# Designing a minibinder for the lipoprotein Blc

A tryptophan stands out in a loop of Blc, an outer membrane lipoprotein from Paraburkholderia, with phenylalanines and a proline close by. The starting binder meets this region with two helices joined by an acidic loop. Everything said here about structure and binding comes from computed predictions rather than measurements.

Target sequence: MELDQYLGRWYELARYDNRFERGCEGVTAEYSRRDDGYIGVKNTCRVGSPDGAARESLGRAKVVPDSGGAKLKVSFWGPFFVGDYWVLDHADDYSWSIVGEPSGRFLWILTRVARPSDSLTETLYKRVAALGYDTSLLRRTAQPG

Starting binder: NYEELLEEIKGDFWEFARFAQENGGGDIDDDDDDDDLDEEEYEEQAKKFLEMYRKFLKWLKSQ

The predicted pose of the binder on its target:
Amino acid sequence: MELDQYLGRWYELARYDNRFERGCEGVTAEYSRRDDGYIGVKNTCRVGSPDGAARESLGRAKVVPDSGGAKLKVSFWGPFFVGDYWVLDHADDYSWSIVGEPSGRFLWILTRVARPSDSLTETLYKRVAALGYDTSLLRRTAQPG
Amino acid sequence: NYEELLEEIKGDFWEFARFAQENGGGDIDDDDDDDDLDEEEYEEQAKKFLEMYRKFLKWLKSQ
């Protein structure tokens, strides 16, 4: 995985629902290079609708050595890079990404455009299933049009 | 014991991280230099981190 091509804005197409994203729509993640060498992380939730009030969460990430650039460690507090972020699959052109972590409780499908085609959505659900994940647990995230 | 607790936090990390930031922890937009903490400063930060995790677990039980 080429990290520089992974940076920028991602829209959440679907997720395994979780307590902290419950009620979130219009979800985005933005990744950037920081001056200190870490990856900057900005997650945004739109409460109740894709046009709802924004809630942001700021963090930092670093690449796990010898992971082919596909595993990151994430911190939202000080030096505690405890969060696992695993790019399980991605498009060759970096137009979509499937992200998970070791426990299997969290899964995200990310796309560069807010509302991808039905055909791409179907393809991504099939890829999630091929990775061994239960697609019936995926919740679609509403995005602005 | 600290390492065992970190393993437990990994499964809750994403929900805990959001909770911590909404409850006064986890300020990343500062220019502070967390990488240069001495052993005492690191242990003080770790104590605050774990105290927040205990608050998170208590909040979960109240849901």
């Amino acid at each position: 995985m080429e990290l520089d091509q992974y940076l920028g804005r991602w829209y959440e197409l679907a997720r395994y629902d979780n307590r902290f994203e419950r009620g979130c729509e219009g979800v985005t993640a933005e990744y950037s290079r920081r001056d200190d060498g870490y990856i900057g992380v900005k997650n945004t939730c739109r409460v109740g609708s894709p046009d709802g009030a924004a809630r942001e969460s700021l963090g930092r990430a670093k690449v796990v050595p010898d992971s082919g650039g596909a595993k990151l460690k994430v911190s939202f507090w000080g030096p505690f890079f405890v969060g696992d972020y695993w790019v399980l699959d991605h498009a060759d052109d970096y137009s979509w990404s499937i992200v998970g972590e070791p426990s299997g409780r969290f899964l995200w499908i990310l796309t560069r455009v807010a509302r991808p085609s039905d055909s791409l959505t179907e393809t991504l659900y099939k890829r999630v299933a091929a990775l061994g994940y239960d697609t019936s647990l995926l919740r679609r995230t509403a995005q602005p049009g | 014991n600290y390492e065992e607790l970190l393993e437990e936090i990994k499964g809750d990390f994403w929900e805990f991280a959001r909770f911590a930031q909404e409850n006064g922890g986890g300020d990343i937009d500062d220019d502070d230099d967390d990488d240069d903490l001495d052993e005492e400063e690191y242990e003080e930060q770790a104590k605050k981190f774990l105290e927040m995790y205990r608050k998170f677990l208590k909040w979960l039980k109240s849901q």

Every swap is in the binder, and each variant is compared with the working design, the best so far.

## D29S, F49S and L60F

Binder D29 has no steady partner, F49 lies against target W77 and F80, and L60 meets target R19. Is this variant predicted to bind less or more avidly?

Less avidly, and it cannot be placed reliably. Serine probably leaves the two target rings uncovered, though the other swaps may contribute.

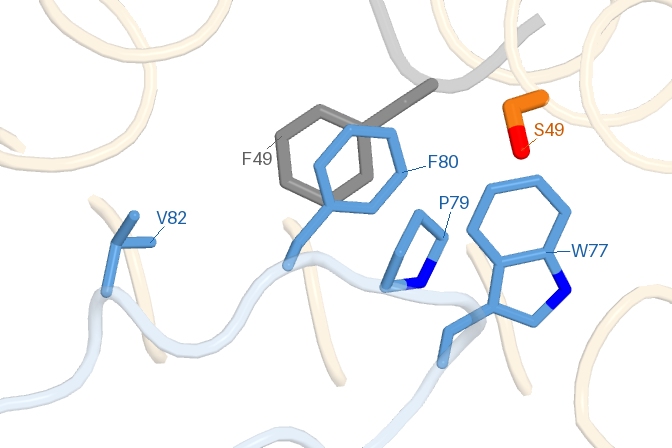
F49S near target W77 and F80, with the old side chain gray, the new one orange and target residues blue. Each close-up shows one of several predicted models, with close polar atoms joined by dashes; only those that persist from model to model count as bonds in the text.

## K10I, F13L and Y42F

Binder K10 sits near the like charge of target K73, F13 covers target V74, F76, V82 and G83, and Y42 rests on target P79 and F80. Do these swaps hurt predicted binding?

Yes, and the binding mode becomes uncertain. Leucine may fill the hydrophobic patch less fully than a ring.

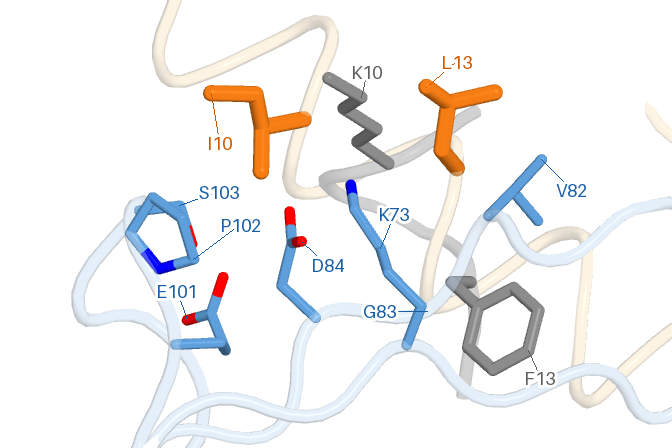
F13L and K10I beside target K73, V82 and G83.

## D12S, D35H and A46E

Binder D12 forms a salt bridge with target R105, D35 grazes target Y38, and A46 touches target F80. Is the computed effect on affinity positive, negative or null?

About null, so the working design stays. S12 only brushes R105, H35 finds no steady partner, and E46 still touches F80. The D12 salt bridge appears dispensable.

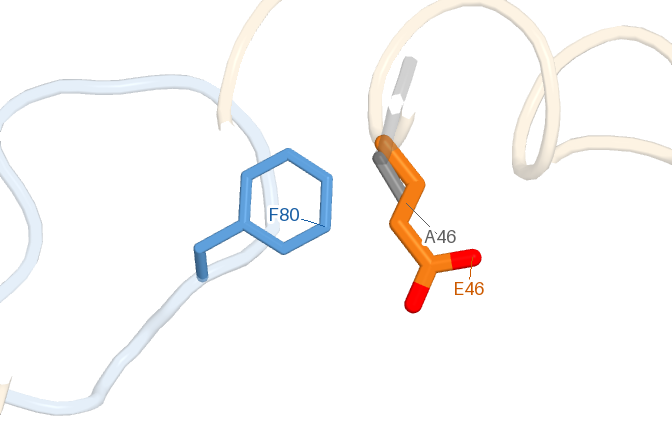
A46E next to target F80.

## A20G, E22D and A46F

Binder A20 touches target W77, E22 pairs with target R55, and A46 faces target F80. Does the model have this variant binding less or more avidly?

Less avidly, with no trustworthy placement. Glycine may loosen the first helix, aspartate may fall short of R55, or phenylalanine may crowd F80.

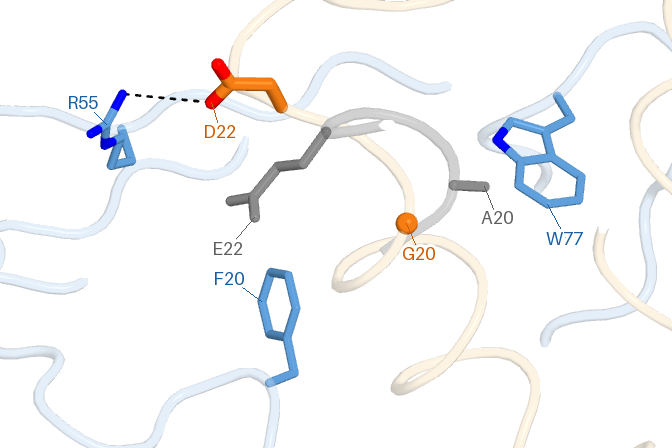
E22D and A20G near target R55 and W77.

## L6T, E15A and K48R

Binder L6 contacts target V82, and K48 skims target W77. Binder E15 touches target N18, R19, F20 and F106, hydrogen-bonds to the R19 backbone and pairs with R105. Is binding expected to suffer?

Yes, and the complex is left in doubt. Alanine cannot make the glutamate's polar bonds, which is one plausible cause.

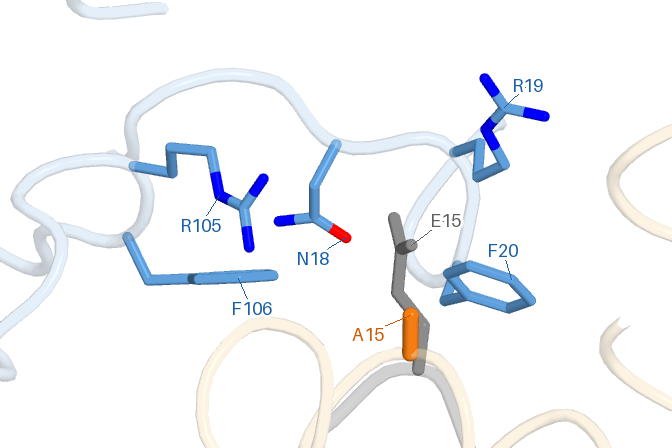
E15A among target R19, F20, R105 and F106.

## L6Y, F13L and R18Y

Binder L6 and F13 share target V82, while R18 leans on target F20 near the positive R55. Is the predicted effect positive, negative or null?

Negative, without a dependable structure. F13L again accompanies a loss, but either tyrosine could also fit poorly.

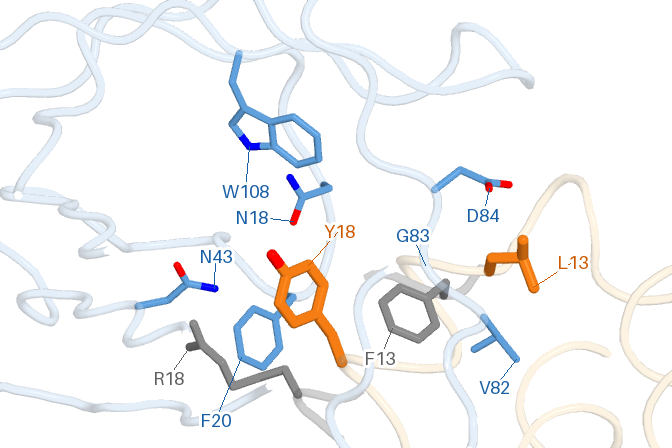
F13L and R18Y near target F20, V82 and G83.

## K10R, R18M and D34P

Binder K10 and R18 each sit near a positive target residue. Binder D34 pairs with target R60 and touches G78 and P79. Is predicted binding less or more avid?

About equally avid, so nothing is carried forward. R10 gains a salt bridge to target D84, M18 keeps target F20, and P34 meets target Y38, P79 and F81. New packing may offset the lost R60 salt bridge.

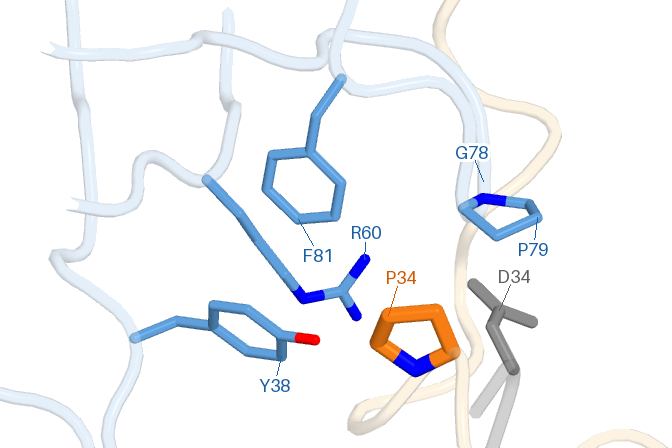
D34P beside target Y38, R60, P79 and F81.

## K10Q, F13L and F49A

Binder K10 neighbors target K73, while F13 and F49 cover hydrophobic surface around target F76 and W77. Does this trio harm modelled binding?

Yes, and no convincing arrangement emerges. Shrinking two hydrophobic side chains probably costs more than removing a charge repulsion saves.

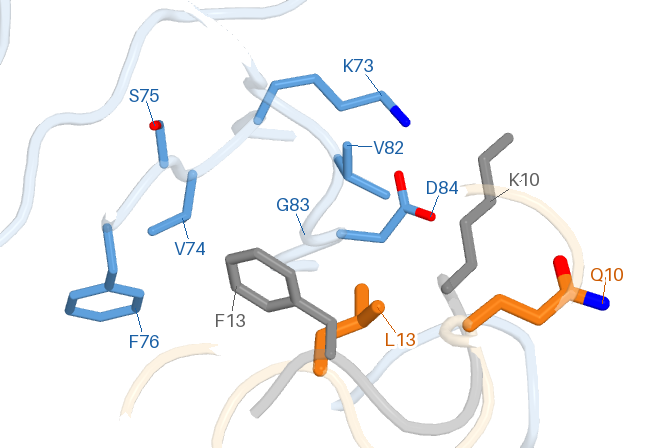
F13L and K10Q near target K73, F76 and V82, with the variant overlaid on the earlier pose.

## E15Q, D29E and Y42F

Binder E15 pairs with target R105, D29 lacks a steady contact, and Y42 lies on target P79 and F80. Is the expected change in affinity positive, negative or null?

Negative, with an unreliable pose. Glutamine keeps glutamate's shape, so the charge may matter, but Y42F has also appeared in an earlier loss.

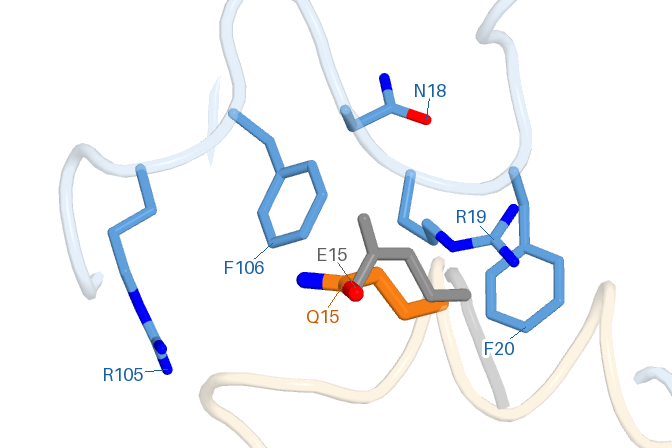
E15Q near target R19, F20 and R105.

## K10I, L37I and Y42T

Binder K10 is near target K73, L37 and Y42 share target P79, and Y42 also reaches F80. Should this variant bind less or more avidly in the model?

Less avidly, and its position is uncertain. Side chains that branch near the backbone may cover the target loop poorly.

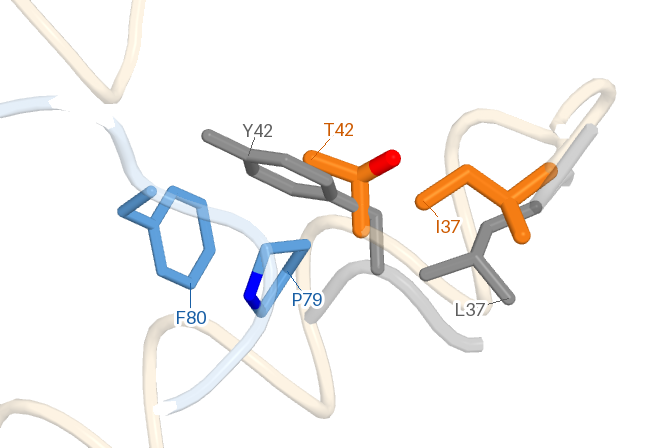
Y42T and L37I beside target P79 and F80.

## E15V, I28F and Y42W

Binder E15 bonds to target R19 and R105, I28 nestles among target L58, G59, F76 and W77, and Y42 meets target P79 and F80. Does predicted binding suffer?

Yes, and no reliable complex forms. Valine lacks the negative charge, and either larger side chain may be crowded.

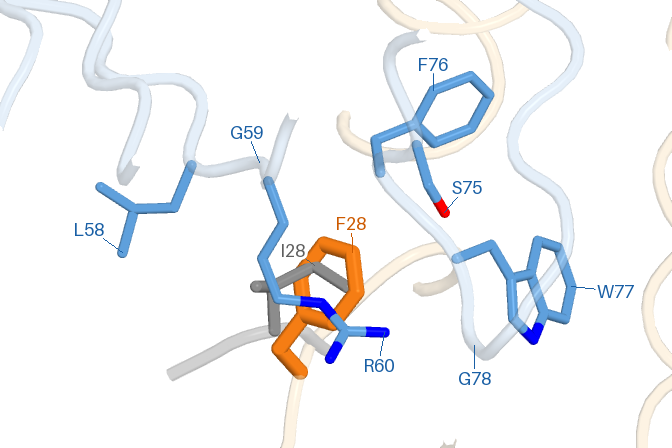
I28F among target L58, G59, F76 and W77.

## D27S, D34V and F49M

Binder D27 grazes target F76, D34 pairs with target R60, and F49 covers target W77 and F80. Is the computed effect positive, negative or null?

Strongly positive, and this becomes the working design. S27 still grazes F76, V34 fits against target Y38, R60, G78 and F81, and M49 keeps both rings. Binder L6 gains target F80, and binder F16 gains target W77.

Flexible methionine may let the helices settle closer, and valine seems suited to its aromatic neighbors. Yet proline reached Y38 and F81 without a net gain, and no swap here is tested alone.

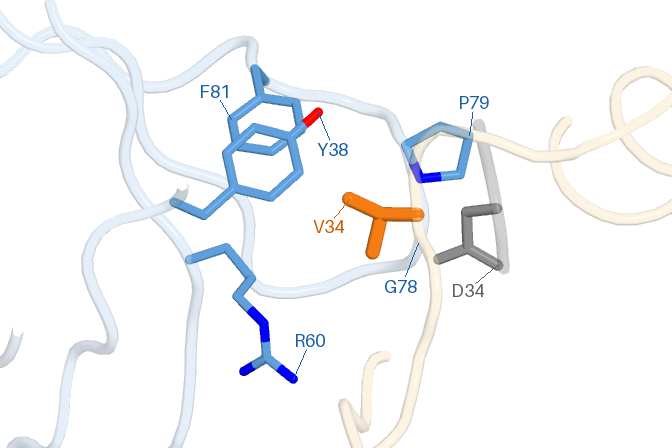
D34V among target Y38, R60, G78 and F81.

## Y2F, F19Y and E22F

Binder Y2 and F19 have no steady contacts in the working design, and E22 pairs with target R55. Is predicted binding less or more avid?

Less avid. F22 lies against R55 without a salt bridge, and Y19 just brushes target F20. F2 reaches target F80 while binder L6 loses it, so the two may compete.

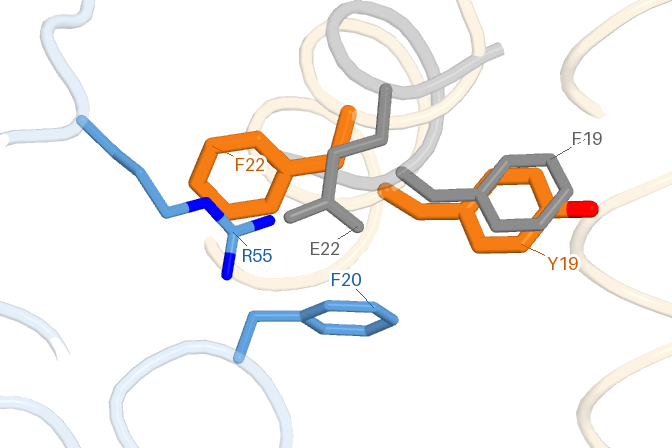
E22F and F19Y near target R55 and F20.

## Y2F, W14A and K58A

Binder Y2 and K58 lack steady partners. Binder W14 touches target V74, F76, Y85, F106 and W108 and hydrogen-bonds to the D84 backbone. Do the swaps hurt computed binding?

Yes, severely. A14 reaches only target F20 and F106, and F2 again takes over target F80 from binder L6. Emptying the tryptophan's aromatic pocket is the likeliest cause.

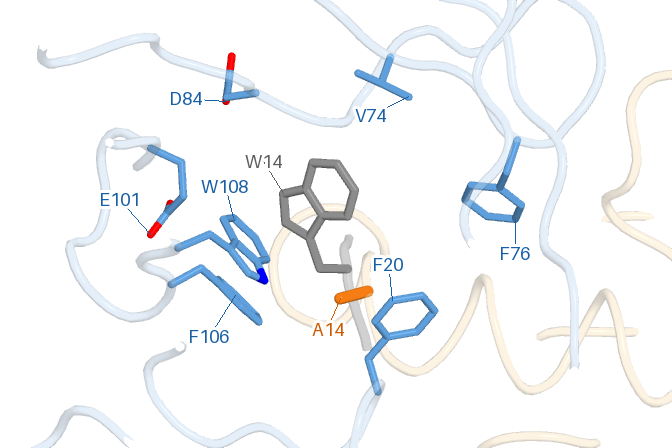
W14A among target V74, F76, F106 and W108.

## E4A, F13K and D35E

Binder E4 has no steady contact, F13 covers the patch around target V82, and D35 now hydrogen-bonds to target Y38. Is the predicted effect positive, negative or null?

Negative, and the binder shifts. K13 keeps V82 and pairs with target D84, but approaches the positive K73, while E35 turns to target K62. The new salt bridges apparently cannot replace the lost packing.

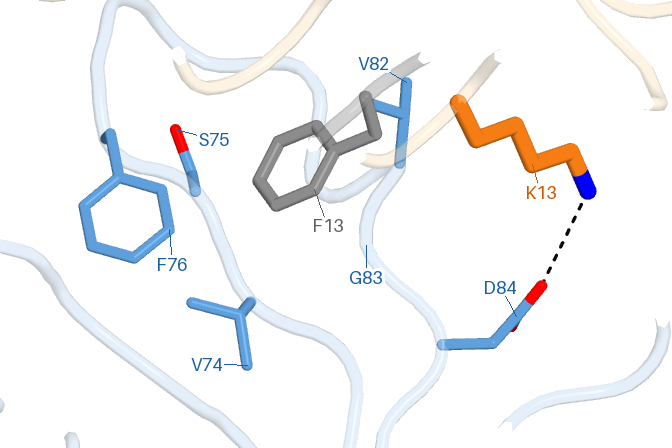
F13K near target V74, F76, V82 and D84.

## W14A, I28P and D35E

Binder W14 fills its pocket, I28 touches target G59, R60, F76 and W77, and D35 bonds to target Y38. Is this variant expected to bind less or more avidly?

Far less avidly, with no credible placement. The pocket is presumably empty again, and proline may distort the binder's loop.

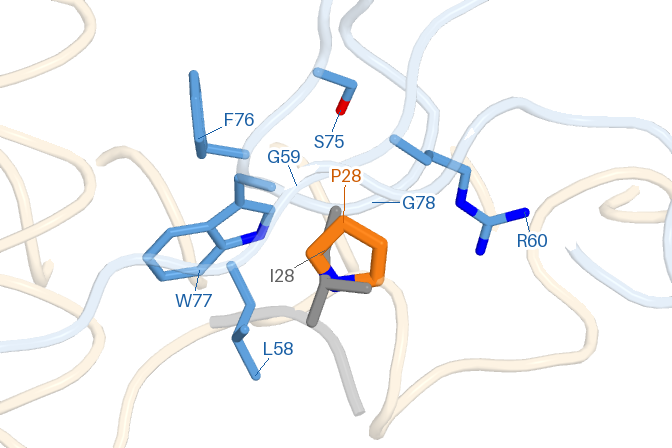
I28P near target G59, R60, F76 and W77.

## F19Y, E22F and D33K

Binder F19 and D33 have no steady partners, and E22 pairs with target R55. Does this combination hurt predicted binding?

No, it helps greatly, and it becomes the working design. F22 settles on target C24, C45 and V47, a nonpolar patch suited to a ring. Y19 rests on target F20, and binder Q21 gains hydrogen bonds to the backbone of target N43 and R55.

F19Y and E22F fared worse alongside Y2F, so context matters. K33 only skims target G78, and its contacts do not explain the difference.

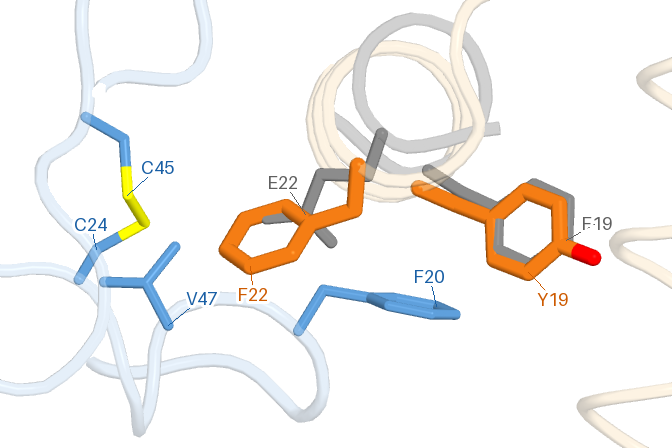
E22F and F19Y near target F20, C24, C45 and V47.

## What the target wants

The best design carries F19Y, E22F, D27S, D33K, D34V and F49M. It is predicted to bind far better than the start, with a confidently modelled interface.

Final binder: NYEELLEEIKGDFWEFARYAQFNGGGSIDDDDKVDDLDEEEYEEQAKKMLEMYRKFLKWLKSQ

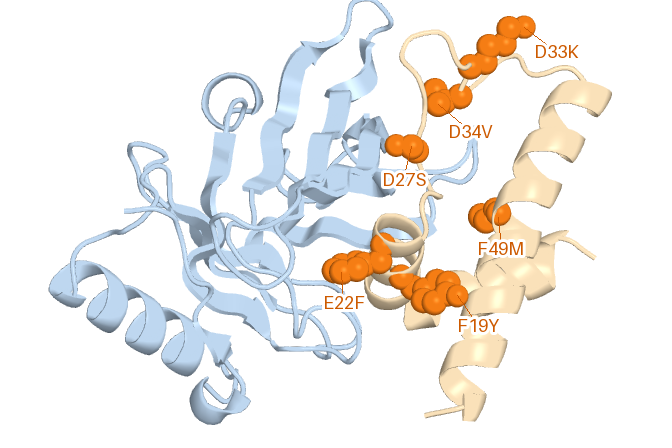
The final complex, with the target pale blue, the binder pale orange and the changed side chains as orange spheres.

In the binder's first helix, the predictions favor tryptophan at 14 for the pocket by target F106 and W108, phenylalanine at 13 over target V82, and glutamate at 15 between target R19 and R105. Rings at 19 and 22 are favored in the final context, where F22 reaches the target's cysteines.

In the binder's loop, the models favor isoleucine at 28 and valine at 34, with D35 bonding to target Y38. Binder L37, Y42 and M49 wrap the target loop from W77 to F80. Salt bridges from binder positions 12, 22 and 34 appear expendable.

The predictions discourage shrinking 13, 14 or 42, putting a very small side chain at 49, removing the charge at 15, and placing a ring or proline at 28. Phenylalanine at 2 is also suspect. Because every variant combines several swaps, each of these preferences remains an inference.